Student: How does an antibody grip a surface where greasy methionines lie among charged glutamates, lysine and arginines? The site is on a bacterial RNA polymerase sigma factor 54 DNA-binding domain-containing protein.

Target: MPRSQEGLTELSSVAVREMIRKMVEEEDPNHPLKDQEIVGRLKAQNVELARRTVAKYRMELSIPSASRRKRLS

Starting Fv: VH: QVQLKESGPGLVAPSQSLSITCTVSGFSLTSSNVHWVRQPPGKGLEWLGVILSFGKTKYNSALMSRLSINRDNSKSQVFLKLNSLQTDDTAIYYCARLNPESLFYFDYWGQGTLVTVSA VL: DIQMTQSPASLSASVGETVTITCRASENVVILLAWYQHKQGKSPQLLVYNANNLAEGVPSRFSGSGSGTQFSLKINSLQPEDFGSYYCQHMLRSPSTFGGGTKLEIK

Co-folded model of the target and the binder:
């Protein structure tokens, strides 16, 4: 199926990337979310991803690691 | 238990300012985002704005020239201010918590407070 | 801003019927859509999040579907407590706008 018209039982990489983007955009810059914390938040929404996949999507979004985001703030 | 409760003036005259207080309990304002939503009589829900856990605010673009949101973390209070009131600002005003784990739905809402703007 | 168009605006149905309410987004919101029930005199209550996940305590006769720009809320075997208003809301970005609502009335 096209990525823009995925069914309810499928969670595309686009959806997960937008969830990650919003989580980082709304995080406390003094306490940035570590990748494992993002994994936990996704799991709370029935989205189970390995930490490596979260890091991959974060990097595709050009979002630095938590430690680097803290230094930039 | 997580609770939110709005307290407002009830009746306000046009051109004046509206101030509503959302008092929260069972969570810290520094750990959660609090949103404001209103419902004019006979109409739907309208998102007004948000104050993020670290204090940044965002507003509905249609209202942003008249709207401000502030808070006092030590009193567990969020404040909504709407200036230059018009009669179509009559609505039930709600505060709601964005679920702090997921960030993709409002899990708790206040009971709402009716504000009537009338001469 | 993303506009949410909800239809129908009002709907009459009998207890025991199945109804479907639709919501259309002006932009791709992927699956980041919630449905709320709002009964007069009460605060809104979450029914569905992320398009198809039932909130805790919501009866299984409710279901959500869709992705991208088109979404549906289905209520099977309507019960008397299901009459009220229903709203969709996108959660992609601020402003997180609501649909215009659907008033579900007893026929």

Tutor: It has to cover nonpolar atoms without burying charges unpaired. All the structures and outcomes we discuss are computed, not measured. Numbering is sequential along each chain; binder residues are marked VH or VL, and unmarked ones belong to the target.

Student: What happens with VH F54G, S102L and L103P?

Tutor: This variant badly underperforms the start in silico. Originally, VH Phe54 in CDR-H2 covers the Glu27–Pro29 loop, while in CDR-H3 the backbones of VH Ser102 and Leu103 hydrogen-bond to Gln45 and Lys22. Glycine removes a ring and proline restricts the backbone, but no reliable pose emerges to show which matters.

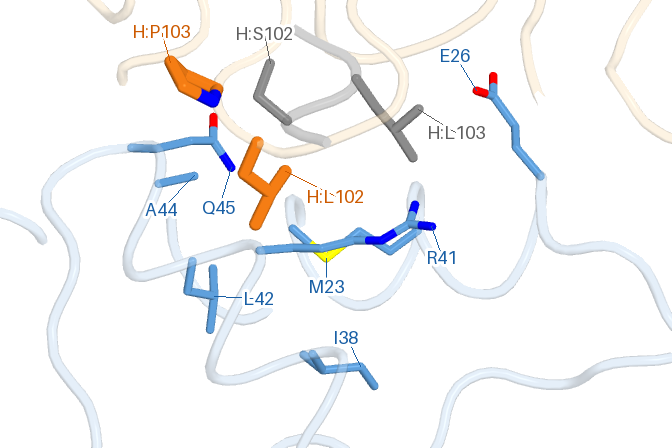
VH S102L and L103P are laid onto the earlier pose near Met23, Arg41 and Gln45, with old side chains gray, new ones orange and target residues blue. In every panel, a dashed line is a polar contact in that particular model; some don't hold up in repeat predictions, and the text doesn't count them.

Student: And VH F54Y with VL V30I and L32F?

Tutor: The modelled interface improves, making this the best design so far. VH Tyr54 keeps the loop contacts. In CDR-L1, VL Ile30 adds Glu18 to its contacts with Val14 and Ala15, and VL Phe32 reaches beyond Met19 to Ala15 and Glu18. Fuller coverage of that helix may outweigh the Gln45 contacts lost by VH Phe104 and VL Asn50, though no substitution is isolated.

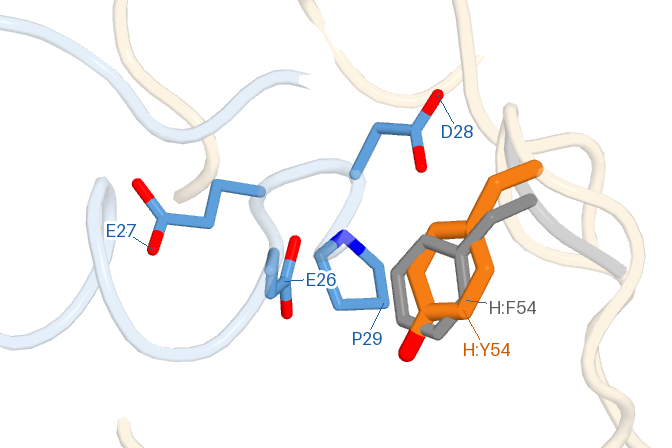
VH F54Y is shown with Glu26, Glu27, Asp28 and Pro29.

Student: Building on that, what about VL S94D?

Tutor: The prediction is essentially unchanged, so it is not kept. Neither serine nor aspartate at this CDR-L3 position touches the target steadily, leaving the new charge without a partner there.

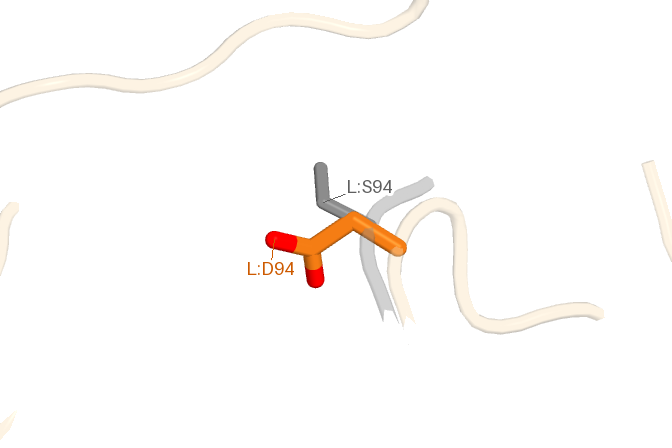
VL S94D is shown with no target residue close enough to draw.

Student: How about VH Y54R and L103F with VL V29E?

Tutor: They underperform the best design so far by a wide margin, with no dependable pose. Arginine might seem suited to the acidic loop, but it gives up the ring resting on Pro29. Phenylalanine may crowd Lys22 and Met23, where VH Leu103 sits. VL Val29 has no steady contact to lose.

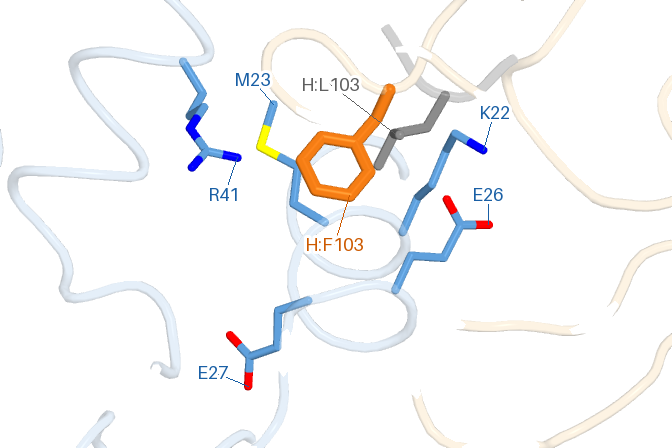
VH L103F is shown with Lys22, Met23, Glu26 and Arg41.

Student: Suppose we make VH Y54F and S102D with VL F32Q?

Tutor: The modelled interface deteriorates sharply, and the binding pose is uncertain. Phenylalanine already fits VH 54 in the starting design, so suspicion falls on the others. Glutamine replaces the ring over Met19 with a polar group, and aspartate adds charge where VH Ser102 only grazes Gln45.

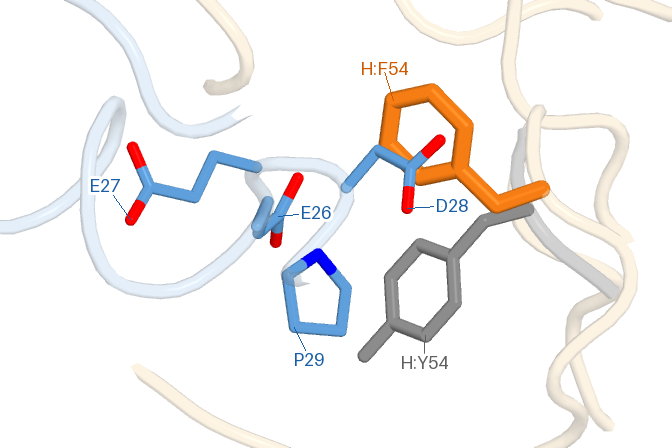
VH Y54F is laid onto the earlier pose beside Glu27, Asp28 and Pro29.

Student: What does VL F32Y do alone?

Tutor: It underperforms in silico. Tyrosine still rests against Ala15 and Glu18 and gains a hydrogen bond to the Ala15 backbone, but it loses the Met19 contact. The new bond apparently does not repay the lost hydrophobic packing.

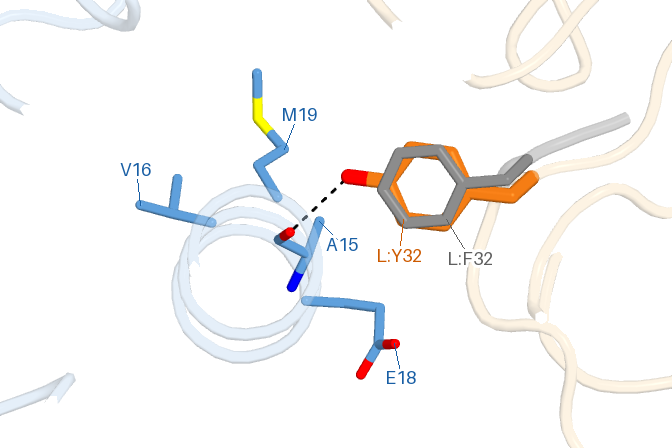
VL F32Y is shown with Ala15, Glu18 and Met19.

Student: And VH Y54K and F104Y with VL F32R?

Tutor: That set underperforms severely, yielding no trustworthy complex. VH Phe104 ordinarily lies against Met19 and Lys22, so both rings around Met19 become more polar, while the loop loses its aromatic cover. Burying a charge or hydroxyl beside methionine is plausibly costly.

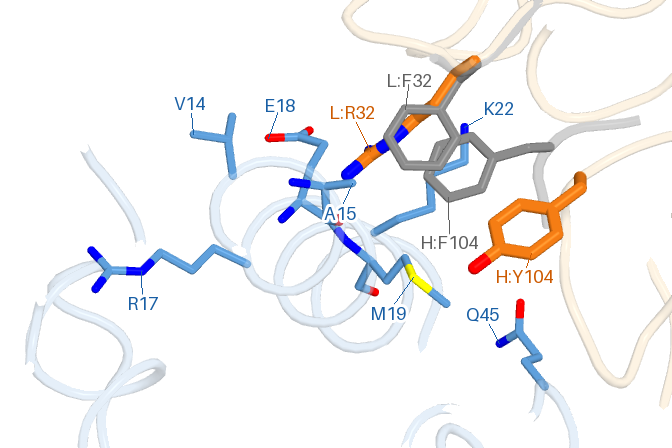
VL F32R and VH F104Y are laid onto the earlier pose near Glu18, Met19 and Lys22.

Student: What about VH L103F with VL I30F and I31K?

Tutor: The modelled interface deteriorates greatly, and no pose is convincing. Both VL isoleucines ordinarily touch Ala15, whose small side chain lets them approach the helix closely. A bulky ring or a charge may fit poorly there, though the larger residue at VH 103 could also be responsible.

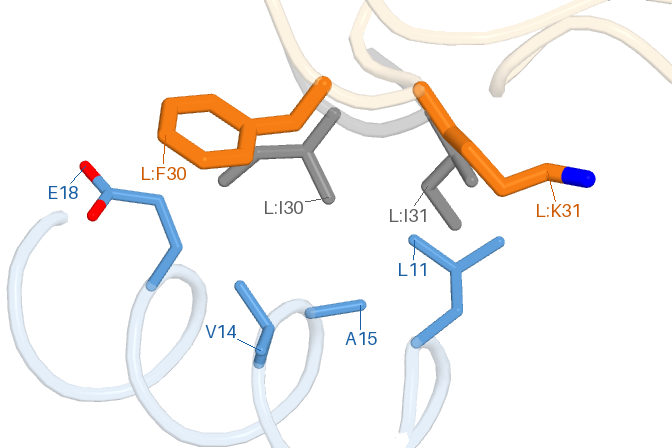
VL I30F and I31K are laid onto the earlier pose near Leu11, Val14, Ala15 and Glu18.

Student: How do VH N33V and L103D fare with VL M91I?

Tutor: They underperform in silico. Valine cannot make the hydrogen bond from VH Asn33, in CDR-H1, to Glu26. VH Asp103 bonds to Lys22 through its backbone but gives up leucine's packing on Lys22 and Met23. VL Ile91 loses methionine's backbone bond to Lys22. VL Leu92 gains a backbone bond to Arg21, but VL Arg93 comes near that same positive charge, which may repel it.

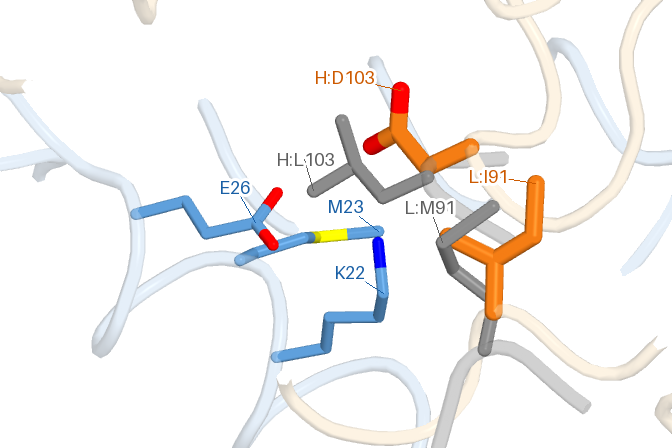
VH L103D and VL M91I are shown with Lys22, Met23 and Glu26.

Student: Consider VH Y54R with VL F32W and L92I.

Tutor: The variant underperforms heavily in silico and cannot be placed with confidence. Arginine again displaces the ring on the loop. Tryptophan may be too large for the space over Met19, and isoleucine's branching could disturb VL Leu92's fit against Glu18.

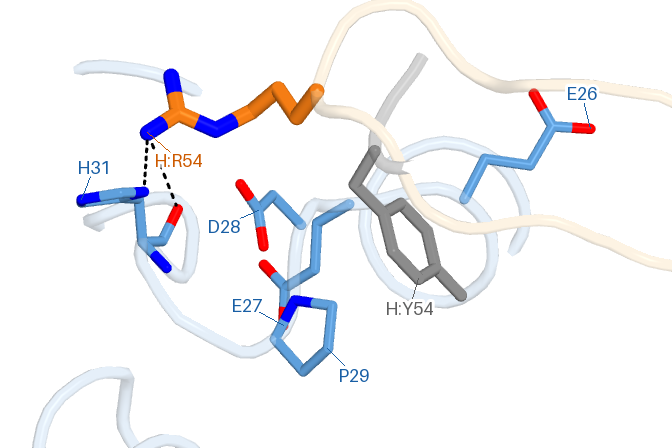
VH Y54R is shown with Glu26, Glu27, Asp28, Pro29 and His31.

Student: And VH Y54G and L103F with VL F32L?

Tutor: A large deterioration follows in the modelled interface, with no settled pose. Two rings that cover the loop and helix disappear, and one is added beside Met23. VH L103F recurs in poor variants, but always with other substitutions, so its own effect is unresolved.

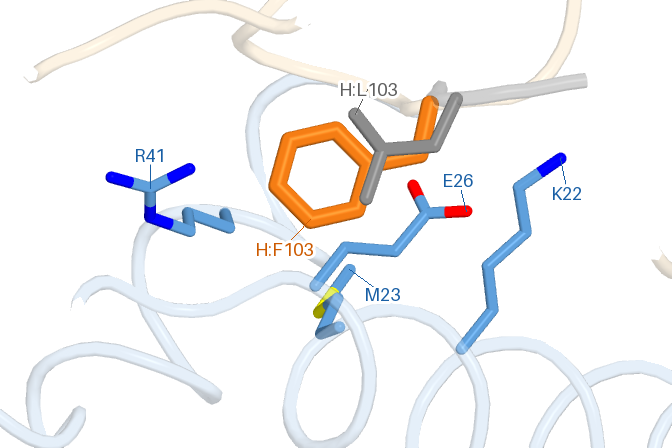
VH L103F is shown beside Lys22, Met23, Glu26 and Arg41.

Student: What of VH S53T and S102L with VL F32L?

Tutor: They underperform markedly in silico. VH 53 makes no steady contact either way. VH Leu102 packs against Gln45 and bonds to it through the backbone, and VH Glu101 gains contact with Ala44. But VL Leu32 holds only Met19, releasing Ala15 and Glu18, which may cost more than those gains return.

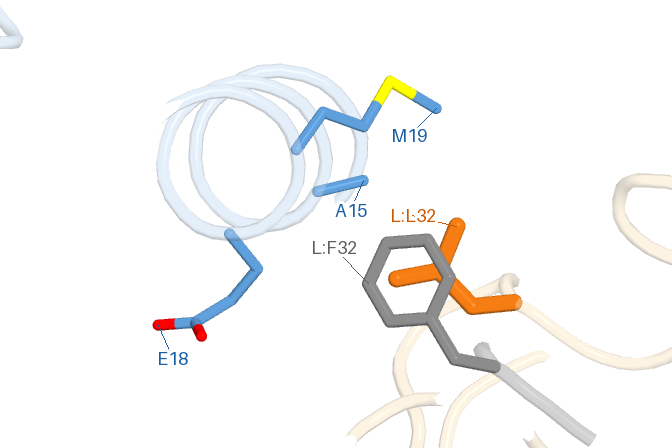
VL F32L is shown with Ala15, Glu18 and Met19.

Student: Next, VH E101G with VL F32L and M91F?

Tutor: Here the modelled interface deteriorates steeply. VH Gly101 loses glutamate's backbone bond to Gln45 and merely brushes Met23 and Arg41. VL Leu32 hardly reaches Glu18 or Met19, VL Phe91 loses the backbone bond to Lys22, and VL Leu92 leaves Glu18. The grip seems to loosen across both chains.

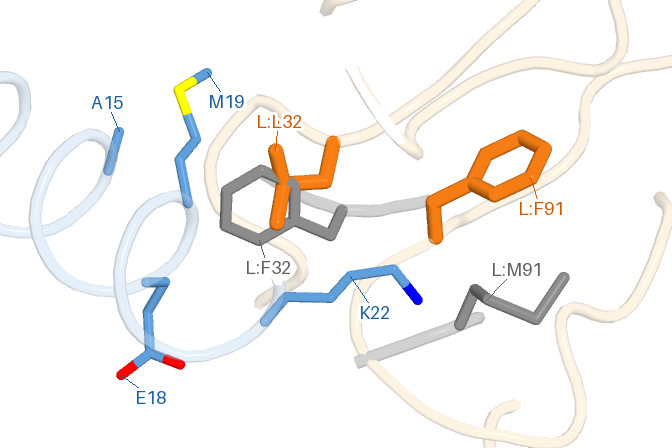
VL F32L and M91F are shown with Ala15, Glu18, Met19 and Lys22.

Student: What does VH S32Y do alone?

Tutor: It outperforms in silico and becomes the best design so far. Neither residue at this CDR-H1 position contacts the target steadily, so the effect is probably indirect, perhaps through loop positioning. VH Leu52 now packs against Glu26, VH Tyr54 bonds to the Glu27 backbone and VH Leu103 reaches Met19, although VH Asn33 loses its bond to Glu26.

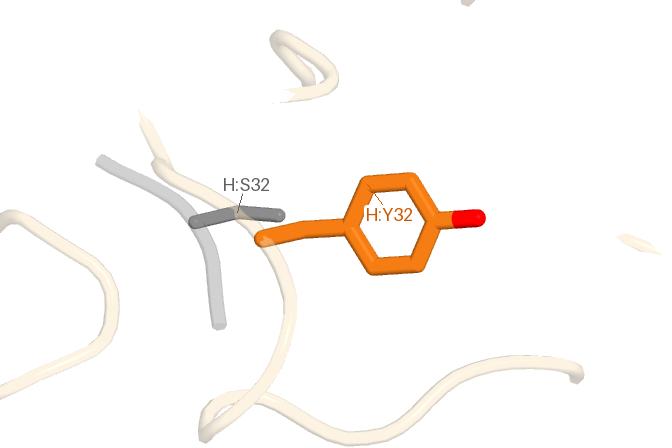
VH S32Y is shown with no target residue near enough to draw.

Student: From there, what about VH Y54V with VL L92Y and R93V?

Tutor: That combination underperforms drastically, leaving the pose unresolved. Valine has neither tyrosine's reach across the loop nor its hydroxyl for hydrogen bonding. Tyrosine at VL 92 also adds bulk beside Glu18, while VL Arg93 has no steady contact to lose.

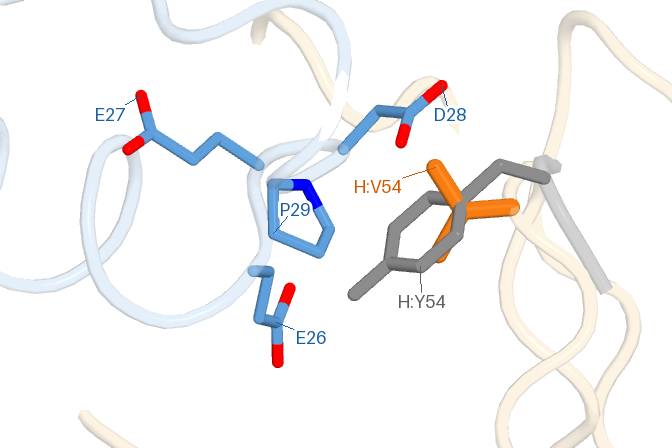
VH Y54V is laid onto the earlier pose beside Glu27, Asp28 and Pro29.

Student: And VH S102T with VL I30S and F32L?

Tutor: The modelled interface deteriorates substantially. VL Ser30 keeps only Ala15, and VL Leu32 only Met19. VH Thr102, VH Phe104 and VL Asn50 gain contacts with Gln45, and VH Pro100 with Arg41, while VH Glu101 loses its Gln45 bond and VH Leu103 leaves Met19. Again, gains around Gln45 seem not to offset thinner coverage of Val14, Ala15 and Glu18.

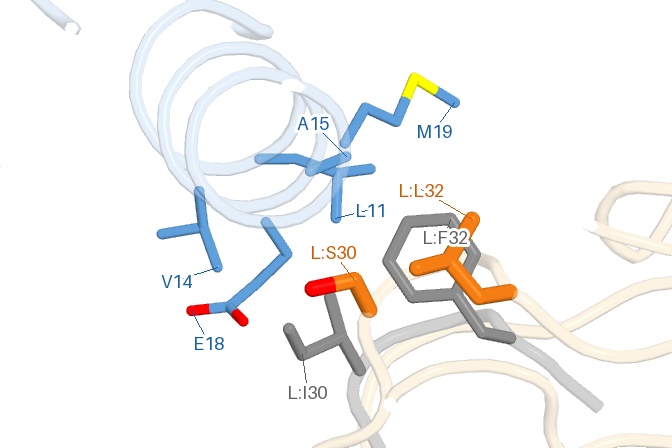
VL I30S and F32L are shown with Val14, Ala15, Glu18 and Met19.

Student: How about VH Y105F with VL M91D and S94D?

Tutor: This variant outperforms the best design so far in silico and is kept. VL Asp91 retains the backbone bond to Lys22 and adds a salt bridge with it. VH Glu101 trades its Arg41 packing and Gln45 bond for a salt bridge with Arg41. VH Pro100 gains a backbone bond to Arg41 and VH Tyr54 bonds to the Glu26 backbone, while VH Leu103 loses Met19. VH 105 and VL 94 touch nothing steadily, and VL S94D alone was neutral earlier, so charge pairing is the likeliest explanation, though it is not isolated.

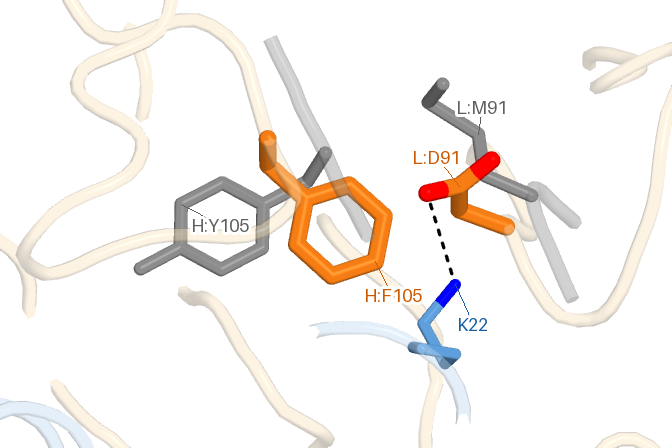
VL M91D and VH Y105F are shown with Lys22.

Student: Which design is best overall?

Tutor: That last one, which far outperforms the start in silico and has a confidently predicted interface. It carries VH S32Y, F54Y and Y105F, and VL V30I, L32F, M91D and S94D.

Final Fv: VH: QVQLKESGPGLVAPSQSLSITCTVSGFSLTSYNVHWVRQPPGKGLEWLGVILSYGKTKYNSALMSRLSINRDNSKSQVFLKLNSLQTDDTAIYYCARLNPESLFFFDYWGQGTLVTVSA VL: DIQMTQSPASLSASVGETVTITCRASENVIIFLAWYQHKQGKSPQLLVYNANNLAEGVPSRFSGSGSGTQFSLKINSLQPEDFGSYYCQHDLRDPSTFGGGTKLEIK

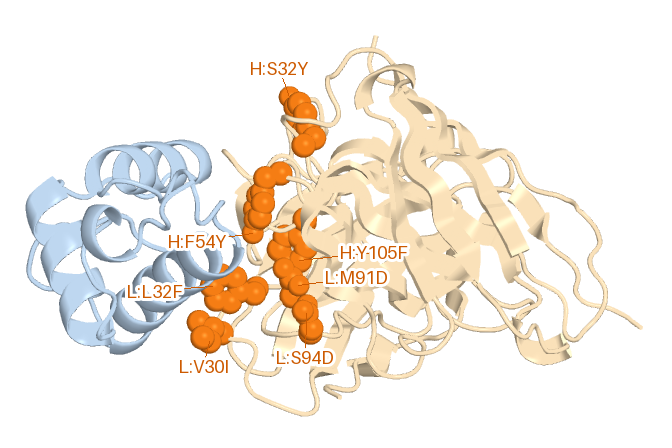
The final complex shows the target in pale blue, the binder in pale orange and side chains that differ from the start as orange spheres.

Student: So what does this target want from a binder?

Tutor: The predictions favor nonpolar cover from Val14 to Met23: isoleucines at VL 30 and 31, phenylalanines at VL 32 and VH 104, and leucine at VL 92. They favor an aromatic ring at VH 54 across the Glu27–Pro29 loop, with tyrosine also bonding to the backbone, and tyrosine at VH 32 as apparent indirect support. Charges in the final model have partners: VL Asp91 with Lys22, VH Glu101 with Arg41 and VH Lys58 with Glu26. VL Asn50 and Asn53 supply hydrogen bonds to Gln45.

The clearest thing to avoid is a hydroxyl on the VL 32 ring. With less certainty, since these substitutions come in groups, the predictions also disfavor shrinking VL 30 or 32, putting charge against Ala15 or Met19, removing the VH 54 ring and enlarging VH 103.